# Designing a minibinder for Halobacteriales dihydrofolate reductase

Target sequence: MNRERTMDLVIIAAVADNGVIGHNGELPWHYPQDLKHFRAETIGSPVIMGRKTFESIEKRLGQPLPERKNIVLTRNGVSSDQERVIEVGSIDEALEEAKNESKEQAYVIGGRSTYEEFLNRGIVDYLLITHIPRKYNGDTQWPGPDFSELDCIDCRNISEALVVSKYRINP

Starting minibinder: DLDEIAEIISEIFLILEEERDEGTGDLDEAKRKLIRIYELASGSPKLQKIFSESYKLVDSDPDEVYELLKTAQMRVIFLGGDN

Modelled complex:
Amino acid sequence: MNRERTMDLVIIAAVADNGVIGHNGELPWHYPQDLKHFRAETIGSPVIMGRKTFESIEKRLGQPLPERKNIVLTRNGVSSDQERVIEVGSIDEALEEAKNESKEQAYVIGGRSTYEEFLNRGIVDYLLITHIPRKYNGDTQWPGPDFSELDCIDCRNISEALVVSKYRINP
Amino acid sequence: DLDEIAEIISEIFLILEEERDEGTGDLDEAKRKLIRIYELASGSPKLQKIFSESYKLVDSDPDEVYELLKTAQMRVIFLGGDN
Repeated sequence: MNRERTMDLVIIAAVADNGVIGHNGELPWHYPQDLKHFRAETIGSPVIMGRKTFESIEKRLGQPLPERKNIVLTRNGVSSDQERVIEVGSIDEALEEAKNESKEQAYVIGGRSTYEEFLNRGIVDYLLITHIPRKYNGDTQWPGPDFSELDCIDCRNISEALVVSKYRINP
Repeated sequence: DLDEIAEIISEIFLILEEERDEGTGDLDEAKRKLIRIYELASGSPKLQKIFSESYKLVDSDPDEVYELLKTAQMRVIFLGGDN
């Protein structure tokens, strides 16, 4: 019997040349091509995020990310009954809710502590990284591995300035 | 048009960042770009409101313009316009 995994777990992130991923809870850059890339990759798939990331999105959009299940990892574990949004108290609950969507991928979309928790569990299959070609001042650094130590299995330009690389991190 | 709005917002960000960092941003150019995206947003009263408020604030509160336009750019990209 073949019990192949039916869902890949992907971290999607944008990382500056000096490793910065954020400042004061937001991105320090504004590349619309990266936002379009993010939308195109994640639409229709479950997205997993920390509470601060969810709040930042709601502040800007006035709603959760549309057209995808929003799974919010919080220490309190309180479940929201909005059809598109669910709050969970653990990574195991987040994975269960993502698997219930029966999609080929689920995306971990930040912030730093959420990325770090998923990486430490050793369950992430791929990193999908937008390489921001400048150094930025920021208070939040990418918590994961050095990309030069990873197998890049795909690389594409999404604009003249931006390269997205996919790394396999779990054999 | 929505793609053009998002791109012009990024151009305004560069001007506002130059003003913040060096005091040399061309704020009159930022205002001209705000007029342009206001016109492009003719089918979206909510976007037009953001752009007109931004126009009023460019000289007096460019940091607030930056915040308003972050909101507008995300809405353009993720919501495809107003309502």

All structures and binding effects here are computed, and only experiments could confirm them.

## Trial 1

What happens when the binder's helix 1 swaps Glu7 to Met and its helix 4 swaps Glu67 to Ala?

Prediction: The pair is predicted to impair binding, so the start remains the working design. Binder Glu67 forms a salt bridge with target Arg60, whereas alanine keeps only the backbone hydrogen bond. Position 7 goes from grazing the target to having no stable contact. The lost bridge is the likelier cause, though the swaps are not tested separately.

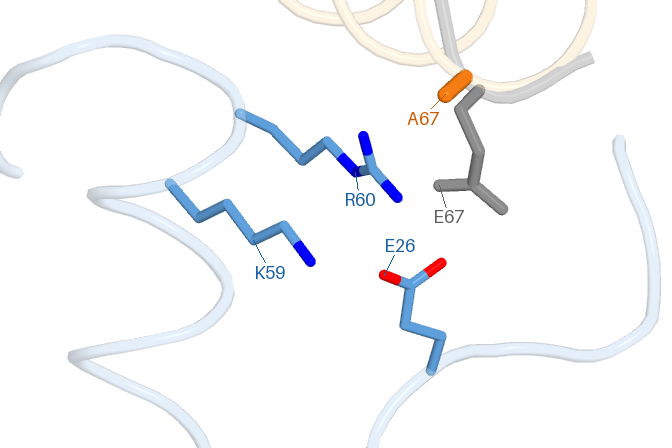
Glu67 to Ala near target Glu26, Lys59 and Arg60, with the old side chain gray, the new one orange and target residues blue. Throughout, dashed lines are the polar contacts of just the one model drawn; the discussion ignores those that don't recur across predictions.

## Trial 2

How does the binder fare with Ala6 to Ile in helix 1 and Ile77 to Phe in helix 4?

Prediction: Modelled binding is impaired, and neither swap is kept. Ile6 rests against target Pro32, which alanine only brushes. Phe77 retains isoleucine's contacts with target Pro32, Leu35, Lys36 and Arg39. Elsewhere, binder Lys70 loses its salt bridge to target Glu26. Two larger side chains beside the same proline may shift the fit, but the contacts give no clear cause.

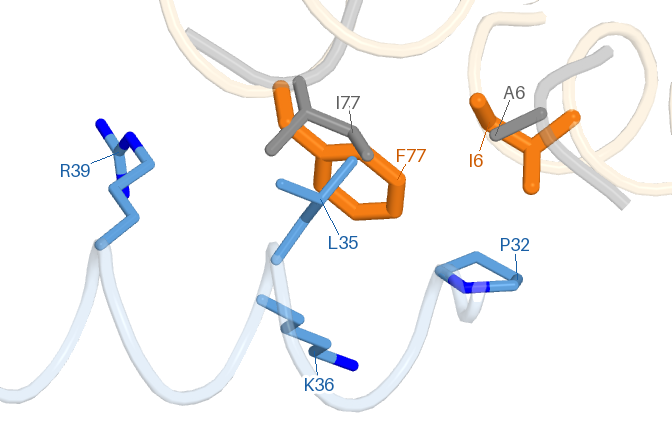
Ile77 to Phe and Ala6 to Ile beside target Pro32, Leu35, Lys36 and Arg39.

## Trial 3

What does Thr71 to Asn do in the binder's helix 4?

Prediction: Binding is predicted to stay about the same, and the working design keeps threonine. Both residues lie against target Arg60 and hydrogen-bond to it. Each is small and carries an oxygen that can accept a bond from arginine, which probably makes them interchangeable here.

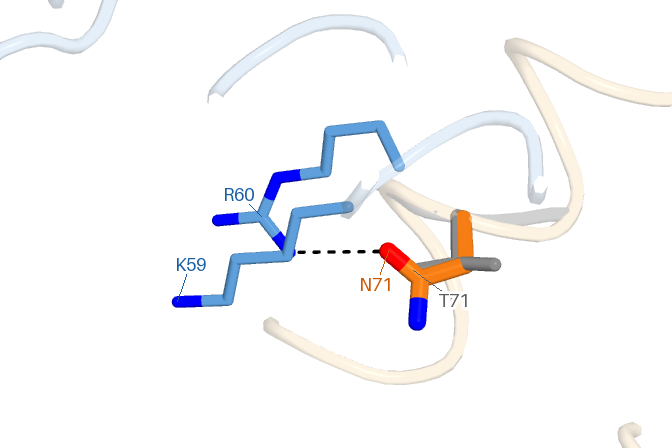
Thr71 to Asn beside target Lys59 and Arg60.

## Trial 4

What follows from reversing a charge in the binder's helix 4, Lys70 to Glu?

Prediction: The swap leaves predicted binding essentially unchanged and is not adopted. Lysine forms a salt bridge with target Glu26 but sits near the positive Arg60. Glutamate bridges to Arg60 instead and hydrogen-bonds to target His30. With opposite charges nearby, this position seems able to find a partner either way.

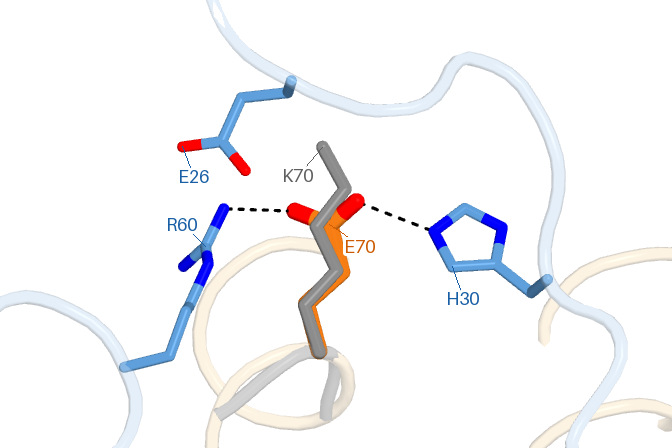
Lys70 to Glu among target Glu26, His30 and Arg60.

## Trial 5

What is the effect of Phe13 to Leu in the binder's helix 1?

Prediction: This swap is predicted to improve binding, and Leu13 enters the working design. Both side chains sit against His30, in a target loop. With leucine, binder Ser10 and Glu17 also pack against that histidine, and Glu17 hydrogen-bonds to it, while binder Lys70 loses touch with it. The smaller hydrophobic side chain may let its neighbors along the helix settle around the ring.

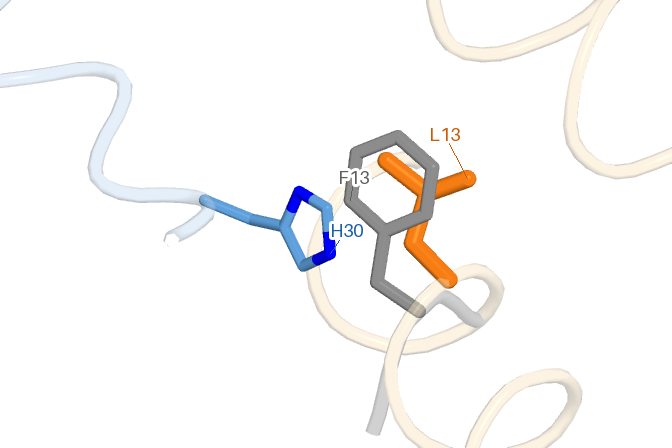
Phe13 to Leu next to target His30.

## Trial 6

How do Leu13 to Ser and Lys70 to Tyr affect the binder?

Prediction: Together they make little difference to computed binding, so the working design stands. Ser13 touches and hydrogen-bonds to target His30, while binder Ser10 and Glu17 lose their hydrogen bonds to it. Tyr70 gives up the salt bridge to target Glu26 but lies against His30, Leu35 and Arg60. The gains and losses plausibly cancel.

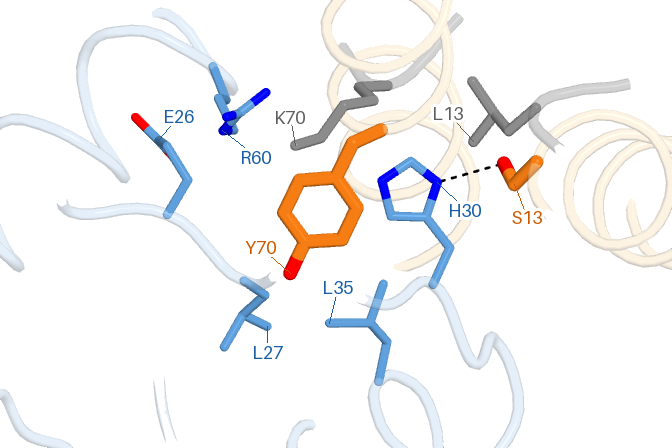
Lys70 to Tyr and Leu13 to Ser near target Glu26, His30, Leu35 and Arg60.

## Trial 7

What if the binder takes Leu13 to Gly along with Met74 to Phe in helix 4?

Prediction: The combination is predicted to impair binding severely and is discarded. Glycine hardly reaches target His30, and binder Ser10 and Glu17 stop packing there too. Glycine also tends to destabilize helices. Phe74 meets the same target residues as methionine, Leu35, Arg60 and Leu61, but its rigid ring may fit them less well. Either swap could be responsible.

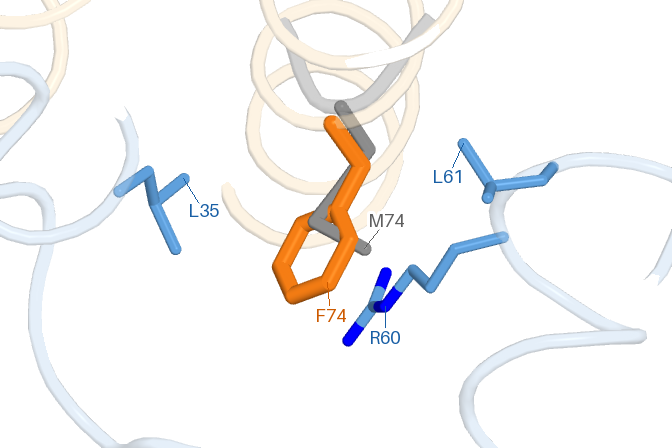
Met74 to Phe against target Leu35, Arg60 and Leu61.

## Trial 8

What comes of Asp3 to Glu and Glu17 to Leu, both in the binder's helix 1?

Prediction: These swaps are expected to impair binding, and both are dropped. Glu3 preserves the salt bridge to target Lys36, though it loses aspartate's packing there. Leu17 cannot make glutamate's hydrogen bond to target His30 and only skims the histidine. That suggests position 17 suits a polar group, although the swap at 3 may contribute.

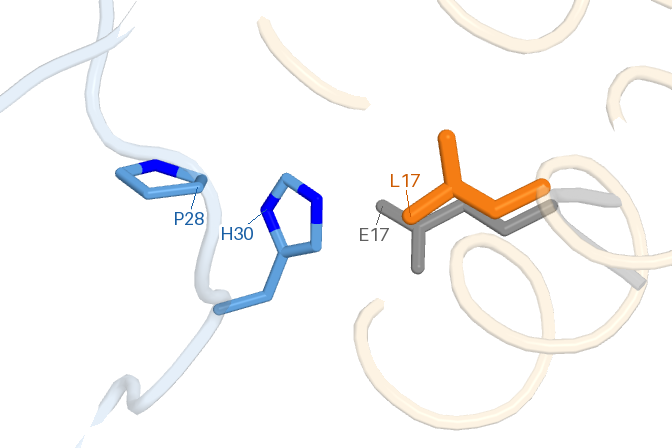
Glu17 to Leu near target Pro28 and His30.

## Trial 9

How does the binder respond to Gln73 to Lys and Leu79 to Phe in helix 4?

Prediction: Computed binding is sharply impaired, and the working design keeps both original residues. Position 73 has only glancing contacts before and after. Phe79 meets target Leu61, Gln63 and Pro66, just as leucine does. Binder Ser10 loses its hold on target His30, and binder Phe78 leaves target Leu35. A bulky ring or an added positive charge could disturb the fit, but the contacts do not explain so large a drop.

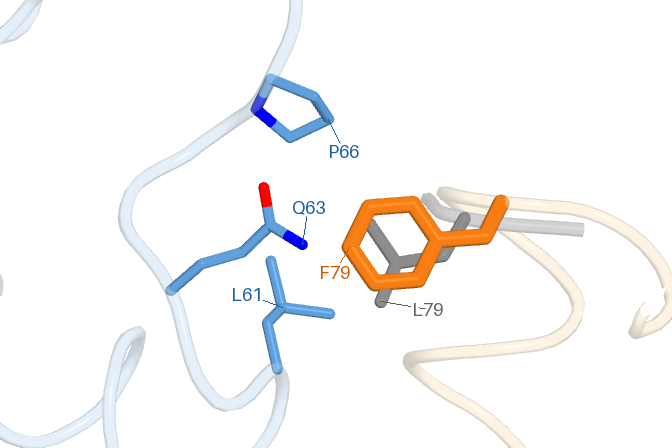
Leu79 to Phe beside target Leu61, Gln63 and Pro66.

## Trial 10

What does Met74 to Thr do on its own in the binder?

Prediction: This single swap is predicted to impair binding greatly, so methionine stays. In the working design it spans target Leu35, Arg60 and Leu61, while threonine reaches only the last two. Binder Ser10 and Glu17 also lose packing against target His30. A short, polar, branched side chain probably cannot fill the space that long, flexible methionine occupies.

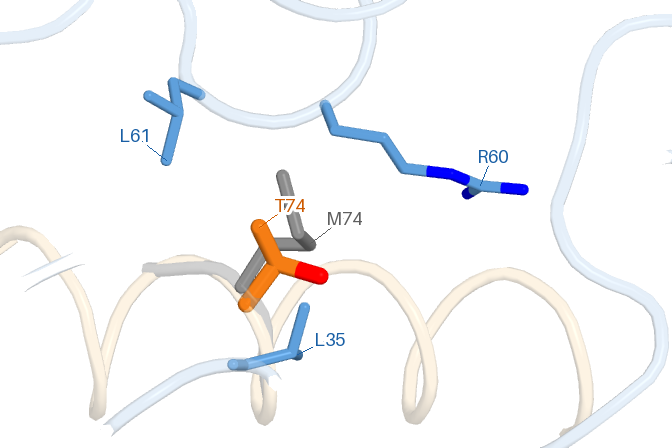
Met74 to Thr near target Leu35, Arg60 and Leu61.

## Trial 11

What results from the binder swaps Glu17 to Gln and Gln73 to Val?

Prediction: No clear change in binding is predicted, and neither is carried forward. Gln17 keeps the hydrogen bond to target His30, though not the packing, which suggests that a negative charge is not essential there. Val73, like glutamine, merely grazes target Leu35.

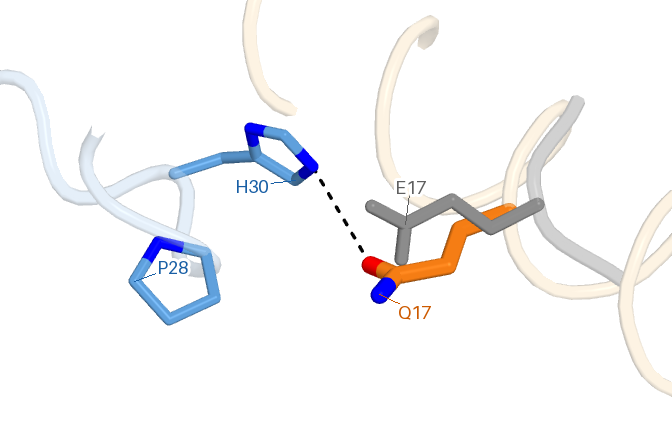
Glu17 to Gln near target Pro28 and His30.

## Trial 12

How does Arg75 to Ile in the binder's helix 4 turn out?

Prediction: Modelled binding holds roughly steady, and arginine remains in the working design. It hydrogen-bonds to the backbone of target Arg60 and rests on Leu61, whereas isoleucine scarcely touches either. These contacts therefore appear to contribute little.

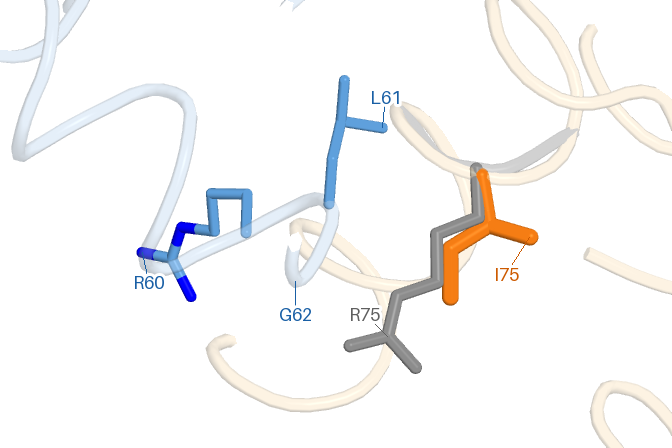
Arg75 to Ile near target Arg60, Leu61 and Gly62.

## Trial 13

What happens with Tyr66 to Ile and Gln73 to Asn in the binder's helix 4?

Prediction: The pair is predicted to leave binding much as it is, and is set aside. Tyr66 hydrogen-bonds to and packs against target His30, while isoleucine makes no lasting contact. Asn73 stays at the fringe of target Leu35. The tyrosine seems dispensable, perhaps because helix 1 already engages the histidine.

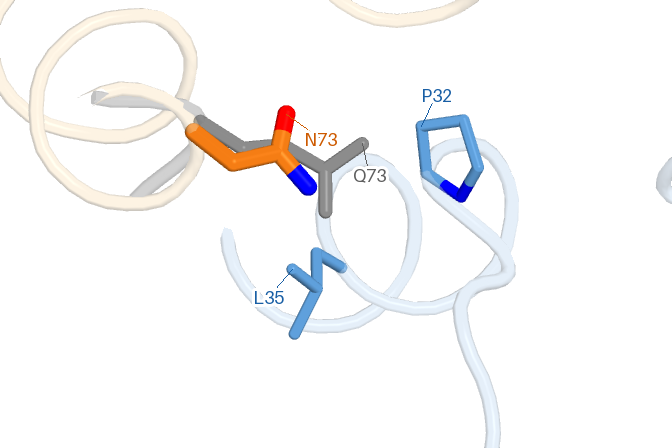
Gln73 to Asn near target Pro32 and Leu35.

## Trial 14

What is the effect of Glu7 to Gln with Leu13 to Phe in the binder's helix 1?

Prediction: Binding is predicted to be impaired, so Glu7 and Leu13 stay. Gln7 loses the hydrogen bond that glutamate makes to target Gln33 in the working design. Phe13 still touches target His30, but binder Ser10 and Glu17 lose their hydrogen bonds to it. This largely reverses trial 5 and points to phenylalanine, without clearing the swap at 7.

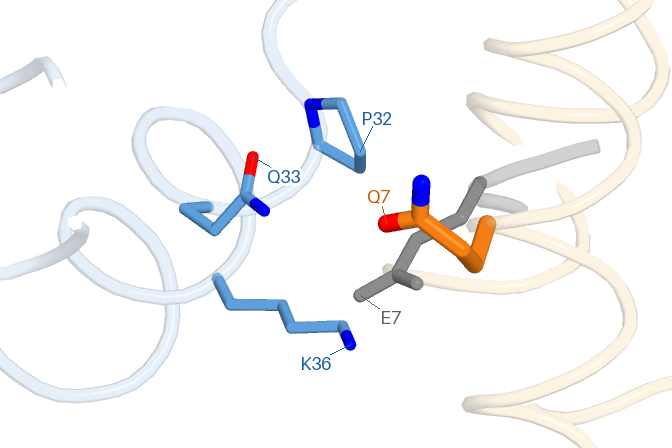
Glu7 to Gln near target Pro32, Gln33 and Lys36.

## Trial 15

How does the binder fare with Ser10 to Ala and Glu17 to Asp in helix 1?

Prediction: The two swaps are predicted to improve binding, and both join the working design. Ala10 gives up serine's hydrogen bond to the backbone of target His30 but nestles against both His30 and Pro32. The shorter Asp17 keeps the hydrogen bond to His30, with less packing. Elsewhere, binder Gln73 settles onto target Leu35, and binder Lys70 loses its salt bridge to target Glu26. Alanine's helix preference and nonpolar methyl group may help, but neither swap can be credited alone.

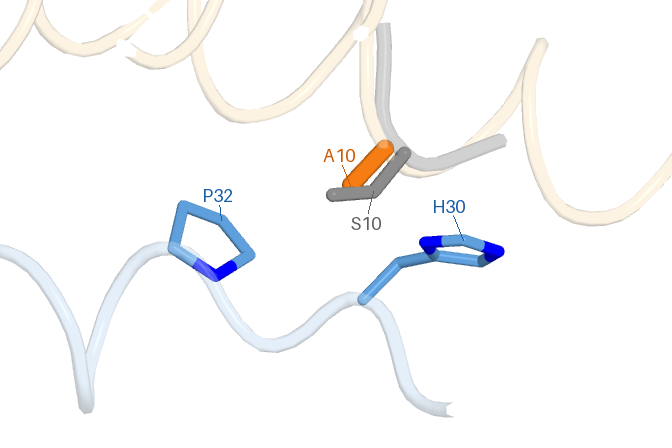
Ser10 to Ala beside target His30 and Pro32.

## Trial 16

What follows from Gln73 to Asp and Arg75 to Ile in the binder's helix 4?

Prediction: The pair is expected to impair binding and is not kept. Asp73 trades packing on target Leu35 for packing and a hydrogen bond at His30. Ile75 again loses arginine's hold on target Arg60 and Leu61. Meanwhile, binder Ala10 comes away from target His30 and Pro32, and binder Asp3 loses its salt bridge to target Lys36. Since Ile75 alone makes little difference in trial 12, aspartate is the likelier cause, though the working design has since changed.

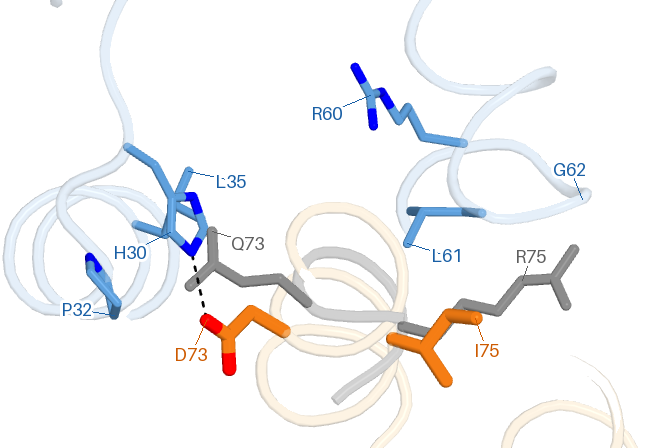
Arg75 to Ile and Gln73 to Asp near target His30, Pro32, Leu35, Arg60 and Leu61.

## What this target wants from a binder

The best design comes from trial 15 and carries Ser10 to Ala, Phe13 to Leu and Glu17 to Asp. It is predicted to bind far better than the start, with a confidently modelled interface.

Final minibinder: DLDEIAEIIAEILLILDEERDEGTGDLDEAKRKLIRIYELASGSPKLQKIFSESYKLVDSDPDEVYELLKTAQMRVIFLGGDN

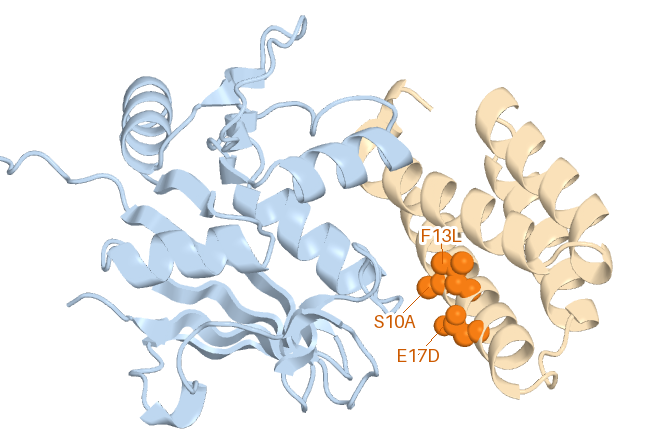
The whole final complex, with the target pale blue, the binder pale orange and the side chains that differ from the start as orange spheres.

On the binder's helix 1, the predictions favor a close fit around target His30: a small residue at 10, leucine rather than phenylalanine at 13, and a hydrogen-bonding side chain at 17. Binder Leu14 also touches the histidine, and binder Asp3 pairs with target Lys36.

On helix 4, they favor an acid at 67 and a small polar residue at 71, both facing target Arg60, with long, flexible Met74 against Arg60 and Leu61. The binder's hydrophobic Ile77, Phe78 and Leu79 cover the target surface from Pro32 to Arg39 and from Leu61 to Pro66. Binder positions 66, 70 and 75 appear more tolerant.

The clearest swap to avoid is threonine at 74. The predictions also count against glycine at 13, leucine at 17, alanine at 67, a charge at 73, and phenylalanine at 74, 77 or 79, although each of these appears only alongside another swap.